Engineer: The target is the addiction module toxin RelE from Bacteroidota.

Target sequence: MAYKLEIRGEAEEEIFEAYKWYEEQTPGLGERFIVELEAVFNKISRTPLHYKIARSVFRQASIKSFPFVVYFEINRDNIVVYSVFHTSRKPHKRF

Starting minibinder: MSFEEAKRGFLRIYFDVAEIAEEMEGEPPSYSFFIVFVRKVYKPGRFPKILKKYLEAKENGELEEFGREMVEWLRE

Backbone model:
Amino acid sequence: MAYKLEIRGEAEEEIFEAYKWYEEQTPGLGERFIVELEAVFNKISRTPLHYKIARSVFRQASIKSFPFVVYFEINRDNIVVYSVFHTSRKPHKRF
Amino acid sequence: MSFEEAKRGFLRIYFDVAEIAEEMEGEPPSYSFFIVFVRKVYKPGRFPKILKKYLEAKENGELEEFGREMVEWLRE
């Protein structure tokens, strides 16, 4: 079963901010973040029901080597990514 | 360029190019399009030049041509 994955504007901002921050720390680290994020998106797109519900109806998937969690929901045949959030921060109000 | 200026400029270009990509293909672009955009567009030696070309295209009413060229470039 294949799902079409969409990223909300707020999550896009969070991805860009994380990418830029990691590149500023060490050249190439932002690229590593993007590679692992894409791997998680691919897994979510193929098997979204394997990920547990974190809050209300939102499911979460951890990024392997980075302290980020992807928050998403399943909406019919679509997956909507609401946030890519740093685990040491407080959750967004919309969760 | 400040972090916020870079973010604002990057996102403005992305949203305009994504809209043009949607017009070209008849459906919204996939998440992989955003990922490729981050990888290819936001580079220190490249992003300022792309931003300059974007602003010139927007001022001159040539944003659709700029967007089509960007979409074709991002596919390669």
């Amino acid at each position: 079963m294949a799902y079409k994955l969409e990223i909300r504007g707020e999550a896009e901002e969070e991805i860009f901010e994380a990418y830029k921050w990691y590149e500023e720390q060490t050249p190439g680290l932002g690229e590593r973040f993007i590679v692992e994020l894409e791997a998680v998106f691919n897994k979510i797109s193929r098997t979204p029901l394997h990920y547990k519900i974190a809050r209300s109806v939102f499911r979460q998937a951890s990024i392997k080597s980075f302290p980020f969690v992807v928050y998403f929901e399943i909406n019919r045949d679509n997956i909507v990514v609401y946030s890519v959030f740093h685990t040491s921060r407080k959750p967004h109000k919309r969760f | 360029m400040s972090f916020e200026e870079a973010k604002r400029g990057f996102l403005r270009i992305y949203f305009d190019v994504a809209e043009i990509a949607e017009e070209m293909e008849g459906e919204p672009p996939s998440y992989s399009f955003f990922i490729v955009f981050v990888r290819k567009v936001y580079k220190p030696g490249r992003f300022p030049k792309i931003l300059k070309k974007y602003l010139e295209a927007k001022e001159n009413g040539e944003l659709e041509e700029f967007g089509r060229e960007m979409v074709e470039w991002l596919r390669e």

Analyst: All structures and binding outcomes here are computed, and none is measured.

Engineer: How would binding shift if the binder took on Y31Q?

Analyst: It would likely weaken, so the starting design stays as the reference. Tyr31, in the binder's second helix, rests against target Leu5, Ile7 and Phe41 and hydrogen-bonds to Asn42. A polar glutamine may suit that greasy patch poorly, though the mutant has no reliable bound structure to confirm this.

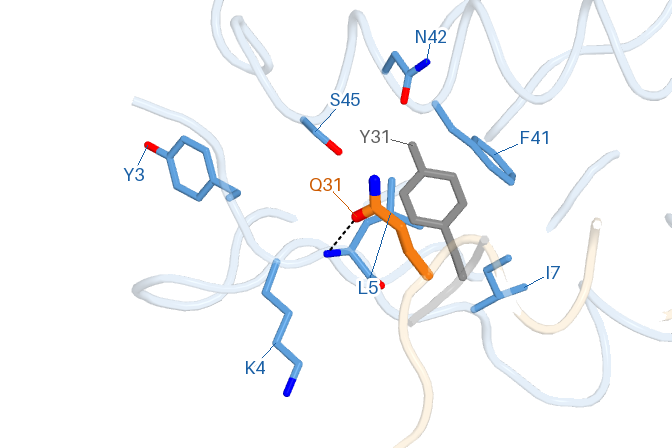
Y31Q near target Leu5, Ile7, Phe41 and Asn42, with the old side chain gray, the new one orange and target residues blue. Only one of the repeated predictions is pictured each time, with dashes for its possible hydrogen bonds; the text goes by what most predictions agree on, which may be fewer bonds.

Engineer: Should I prioritize F15Y when choosing which binders to make?

Analyst: Yes, predicted binding rises, and this mutant becomes the reference. Phe15, in the binder's first helix, only grazes target Glu12, whereas tyrosine's hydroxyl can hydrogen-bond to it. Binder Tyr14 gives up its own contact with Glu12, but the exchange appears favorable.

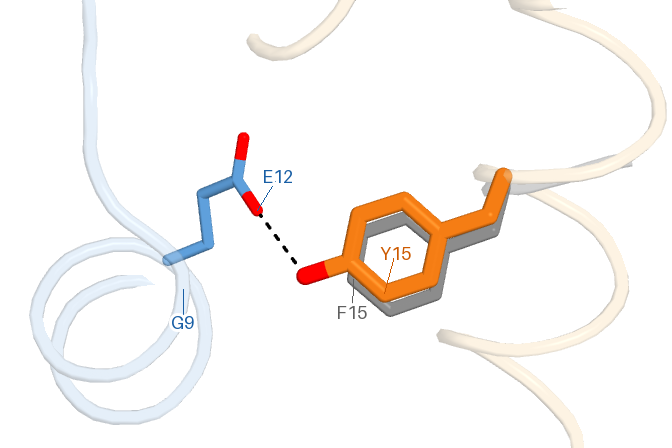
F15Y beside target Gly9 and Glu12.

Engineer: True or false: R39K would boost the binder's affinity.

Analyst: False; predicted affinity stays about level, and the reference is unchanged. Arg39, in the binder's second helix, lies against target Ile34 and forms a salt bridge with Glu31. Lysine keeps only the Ile34 contact, but binder Lys43 takes over the bridge, which may compensate.

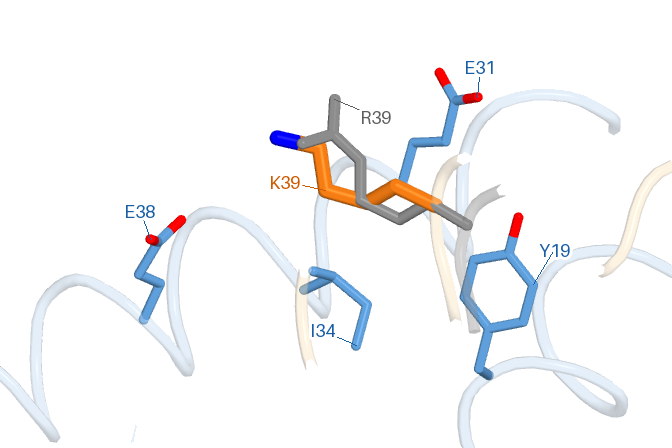
R39K with target Glu31, Ile34 and Glu38.

Engineer: Would K43E strengthen how the binder grips the target?

Analyst: No, modelled binding stays roughly where it is, so the mutation is not kept. In the reference, the binder's loop residue Lys43 merely brushes target Tyr19 and Glu31, and glutamate finds no lasting partner. The charge reversal probably has little to disturb.

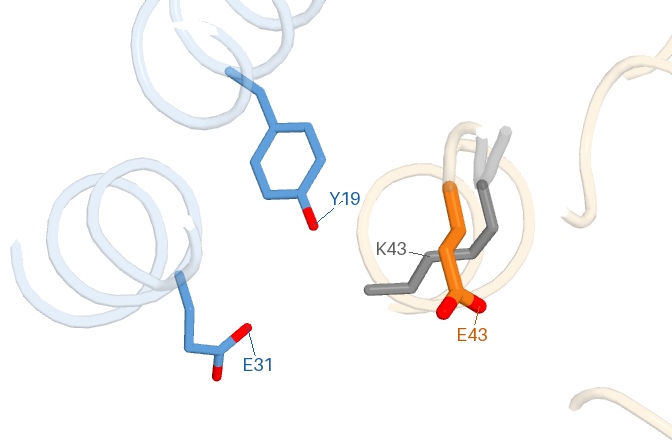
K43E near target Tyr19 and Glu31.

Engineer: If we introduced Y31A, should we expect the binder to improve?

Analyst: Yes, improvement is expected, and this becomes the reference. Alanine loses the hydrogen bond to target Asn42 but still touches Leu5, Ile7 and Phe41, and its backbone now hydrogen-bonds to that of Leu5. A small side chain plausibly lets the main chains approach. Elsewhere, binder Tyr14 regains target Glu12, and binder Tyr15 bonds to the backbone of target Gly9.

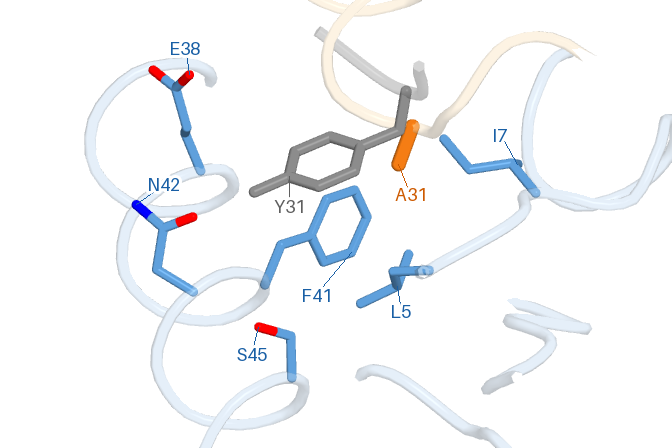
Y31A with target Leu5, Ile7, Phe41 and Asn42.

Engineer: What is your verdict on F3E, K7L and E27G together: a help, a hindrance, or neither?

Analyst: A predicted hindrance, so the reference stands. In the binder's first helix, Glu3 trades phenylalanine's packing against target Glu17 and Lys20 for a salt bridge to Lys20, but sits near the like-charged Glu24. Binder Leu7 keeps lysine's packing without its bridges to target Glu13 and Glu17. Gly27, in the binder's loop, drops the bridge to target Lys4. Lost charge pairing is a plausible cause, though no single mutation can be blamed.

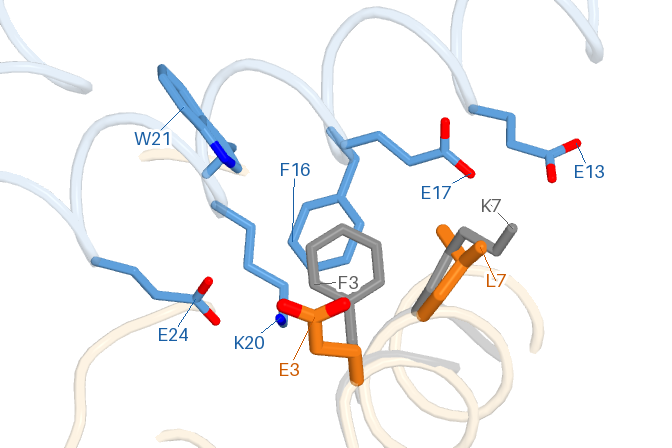
K7L and F3E with target Glu13, Phe16, Glu17, Lys20 and Glu24.

Engineer: How would binding shift with F3Y, R39K and Y42F?

Analyst: It would likely weaken a great deal, so none is kept. Binder Tyr3 loses touch with target Glu17. Binder Lys39 bridges to target Glu38 but not to Glu31, while arginine reaches both in this reference. Phe42, in the binder's second helix, packs as tyrosine does but lacks its hydrogen bond to target Lys20. These conservative changes may add up, but their shares cannot be separated.

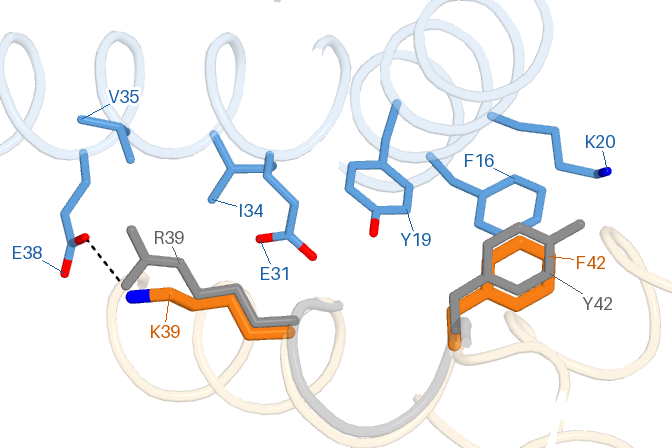
Y42F and R39K with target Phe16, Tyr19, Lys20, Glu31 and Glu38.

Engineer: Should I prioritize F34T?

Analyst: No, predicted binding falls, so keep the reference. Phe34, in the binder's second helix, spans target Ile7, Glu12 and Ile15. Threonine reaches only Ile7, which suggests that a large side chain is needed to cover the space between the target's strand and helix.

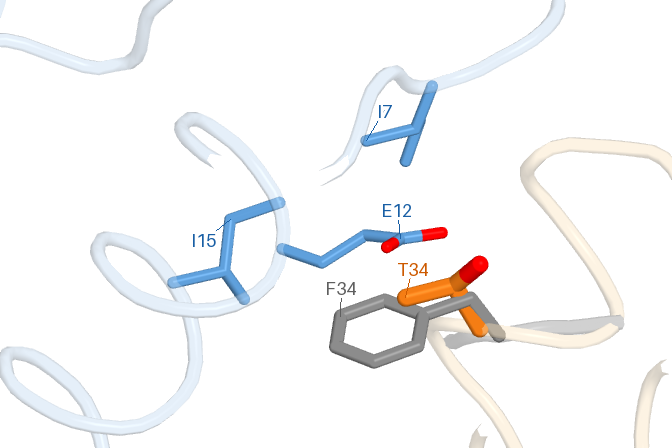
F34T with target Ile7, Glu12 and Ile15.

Engineer: True or false: F10I would boost affinity.

Analyst: False; computed affinity drops sharply, and the binder keeps Phe10 in its first helix. Either side chain touches target Phe16, so that contact alone does not explain the result. However, binder Tyr14 and Tyr15 lose hydrogen bonds to target Glu12 and Gly9, respectively, and binder Val38 leaves target Ile34. The aromatic ring may help seat both helices.

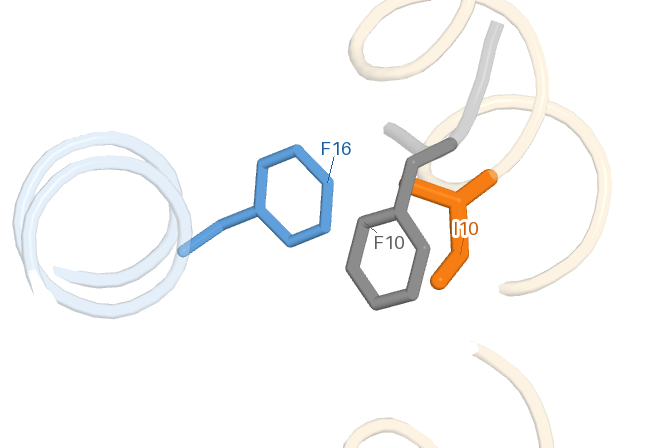
F10I beside target Phe16.

Engineer: Would L11R, Y14F and K43Y together strengthen the grip?

Analyst: No, the predicted grip is far weaker, and the reference stands. There, Leu11 in the binder's first helix leans on target Glu13, binder Tyr14 hydrogen-bonds to target Glu12, and binder Lys43 hardly reaches the target. Phenylalanine lacks the hydroxyl for that bond, but the mutant cannot be placed with confidence, so the cause remains open.

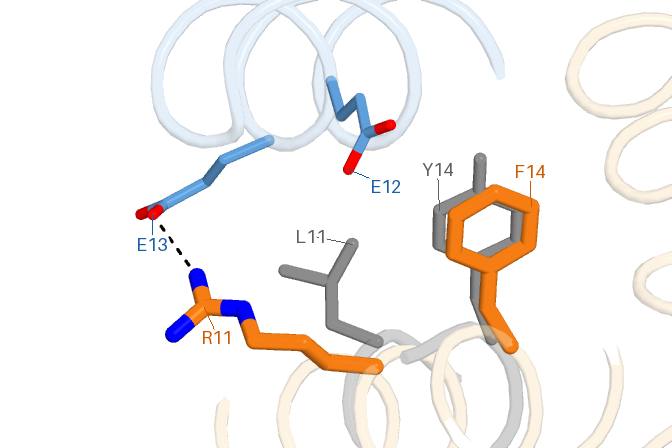
L11R and Y14F with target Glu12 and Glu13.

Engineer: If we introduced F10A, A31L and Y42Q, should we expect improvement?

Analyst: No, expect a steep decline, so none carries forward. Binder Ala10 still touches target Phe16, with much less surface to offer. Binder Leu31 retains the hydrophobic contacts but loses the backbone bond to target Leu5. Binder Gln42 swaps a hydrogen bond to target Lys20 for one to the backbone of Phe16. Shrinking position 10 and enlarging position 31 are both plausible causes, but this mutant isolates neither.

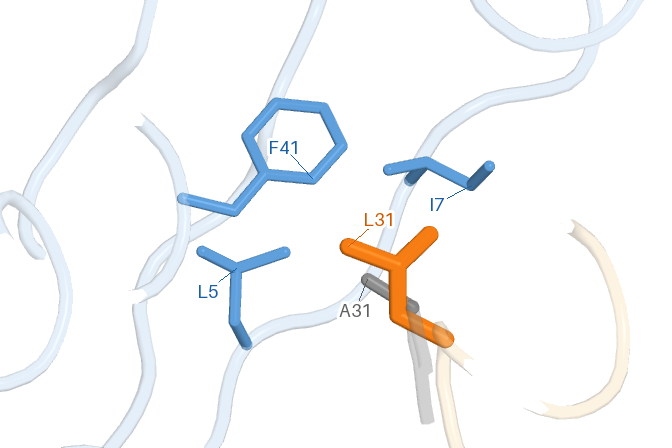
A31L with target Leu5, Ile7 and Phe41.

Engineer: Are E27D, F34I and V38M together a help, a hindrance, or neither?

Analyst: A large predicted hindrance, leaving the reference as it is. The binder's shorter Asp27 loses the salt bridge to target Lys4. Its Ile34 keeps target Glu12 but loses Ile7 and Ile15. In its second helix, Val38 meets target Tyr19 and Ile34, whereas methionine meets Ile15, Phe16 and Tyr19. Reduced reach and rearranged packing may both contribute.

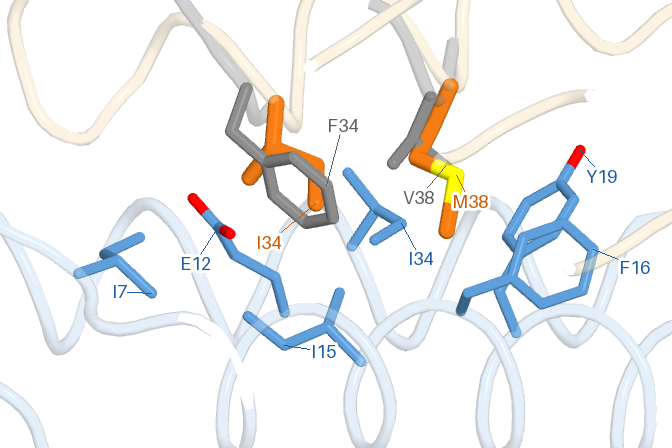
V38M and F34I with target Ile7, Ile15, Phe16, Tyr19 and Ile34.

Engineer: How would binding shift if the binder took on R39A?

Analyst: It would likely weaken greatly, so binder Arg39 stays. Arginine rests on target Ile34 and pairs with both Glu31 and Glu38. The mutant gives no trustworthy arrangement on the target, but alanine has neither the length nor the charge for those salt bridges, which probably accounts for the loss.

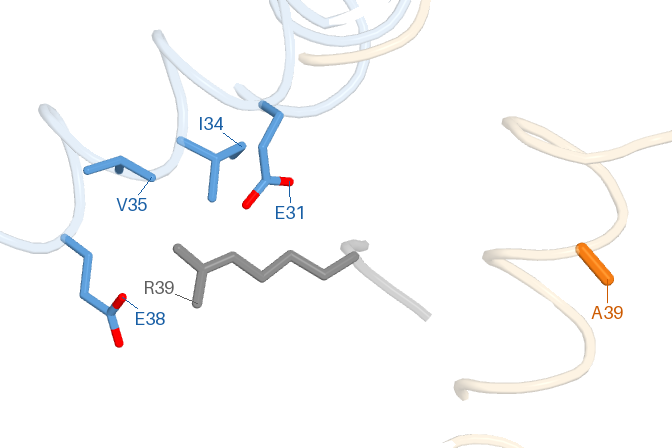
R39A laid onto the reference's pose, with target Glu31, Ile34 and Glu38.

Engineer: Should I prioritize Y42E?

Analyst: Yes, predicted binding rises, making this the reference. Binder Tyr42 lies against target Phe16, Tyr19 and Lys20. Glutamate gives up Phe16, replaces the hydrogen bond to Lys20 with a salt bridge, and adds a backbone hydrogen bond with Tyr19. Binder Phe3 also picks up target Phe16. These gains seem to outweigh the bonds that binder Tyr14 and Tyr15 lose to target Glu12 and Gly9, respectively.

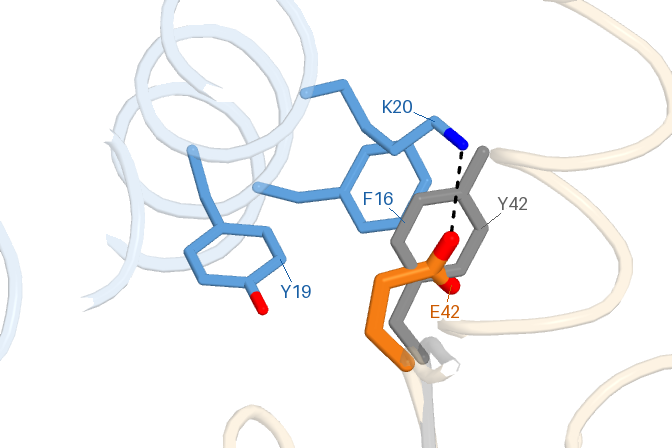
Y42E with target Phe16, Tyr19 and Lys20.

Engineer: True or false: R39N would boost affinity.

Analyst: False; predicted affinity falls a long way, and the reference holds. Asparagine only skims target Glu31, losing arginine's bridges to Glu31 and Glu38 and its contact with Ile34. Binder Lys7 also parts from target Glu13. Since lysine alone is tolerated on an earlier reference and alanine fares badly, this position appears to need a long, positive side chain.

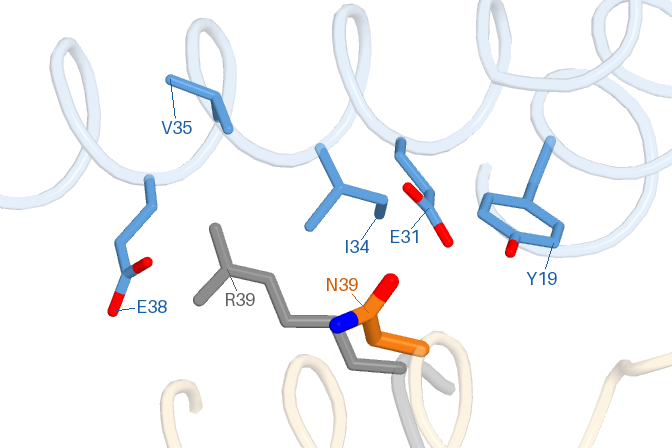
R39N with target Glu31, Ile34 and Glu38.

Engineer: Would L11N strengthen the binder's grip?

Analyst: No, the modelled grip is much weaker, so binder Leu11 stays. It nestles against target Glu12 and Glu13, whose side chains have nonpolar stems despite their charged tips. Asparagine may cover those poorly, though there is no dependable structure of the mutant complex to show it.

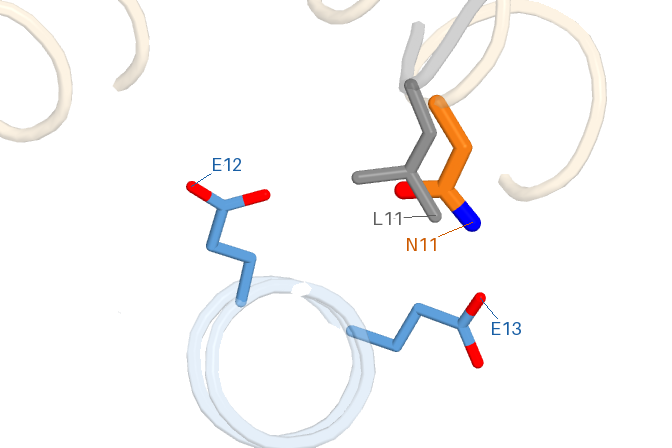
L11N beside target Glu12 and Glu13.

Engineer: If we introduced A31I, should we expect the binder to improve?

Analyst: No, expect a large decline, and keep alanine. Isoleucine still touches target Ile7 and Phe41 but loses Leu5, including the backbone bond. Binder Ile35 also loses target Leu37 and Glu38. A side chain that branches close to the backbone may prop the helix away from the target.

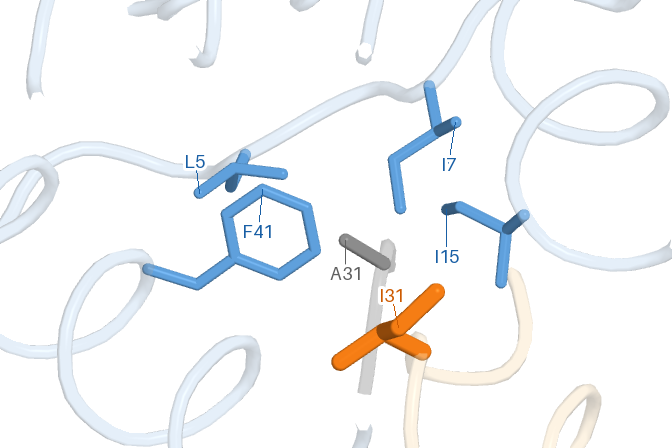
A31I with target Leu5, Ile7, Ile15 and Phe41.

Engineer: What is your verdict on A6E, I35L and E42L together?

Analyst: A predicted help, and this mutant becomes the reference. Ala6, in the binder's first helix, scarcely meets target Phe16, while glutamate packs against it and bridges to Lys20. Leu35, in the binder's second helix, keeps isoleucine's contacts with target Ile34, Leu37, Glu38 and Phe41 and adds Ile15. Binder Leu42 gives up the bridge to target Lys20 and lies on Phe16 and Tyr19. The salt bridge thus changes hands while hydrophobic packing spreads, but the credit belongs to the combination.

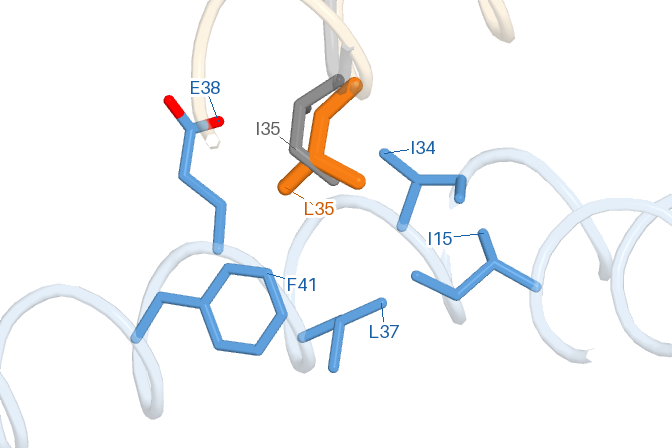
I35L with target Ile15, Ile34, Leu37, Glu38 and Phe41.

Engineer: Which design is best overall?

Analyst: That last mutant, which is predicted to bind far better than the start. Relative to the starting sequence, it carries A6E, F15Y, Y31A, I35L and Y42L.

Its sequence: MSFEEEKRGFLRIYYDVAEIAEEMEGEPPSASFFLVFVRKVLKPGRFPKILKKYLEAKENGELEEFGREMVEWLRE

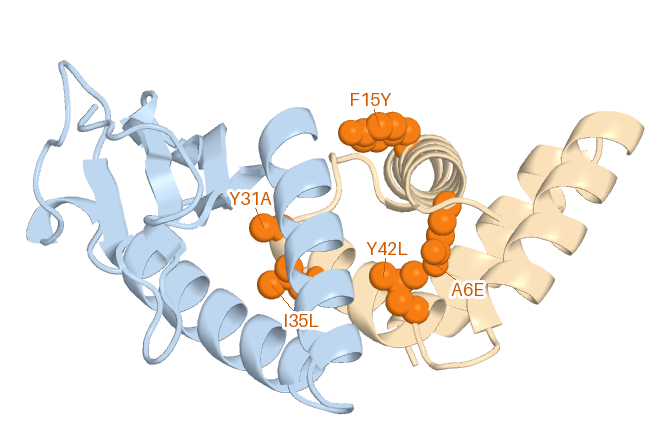
The whole final complex, with the target pale blue, the binder pale orange and side chains that differ from the start as orange spheres.

Engineer: What does this target want from a binder?

Analyst: The predictions favor close hydrophobic packing bordered by complementary charges. On the binder's second helix, they favor a small Ala31 that allows a backbone bond to target Leu5, a large Phe34 over target Ile7 and Ile15, and a long, positive Arg39 facing target Glu31 and Glu38. On the first helix, they favor aromatic Phe10 against target Phe16, nonpolar Leu11 along target Glu12 and Glu13, and Tyr15 donating a hydrogen bond to Glu12.

Target Lys20 appears to welcome an acidic partner, either binder Glu42 or, alongside Leu35 and Leu42, binder Glu6. The packing by binder Phe3 and Val38 and the salt bridges from its Lys7 and Glu27 also look worth keeping, though that evidence comes only from combined mutations.

The predictions argue against glutamine or isoleucine at binder position 31, removing the rings at 10 or 34, asparagine at 11, and a short, uncharged side chain at 39.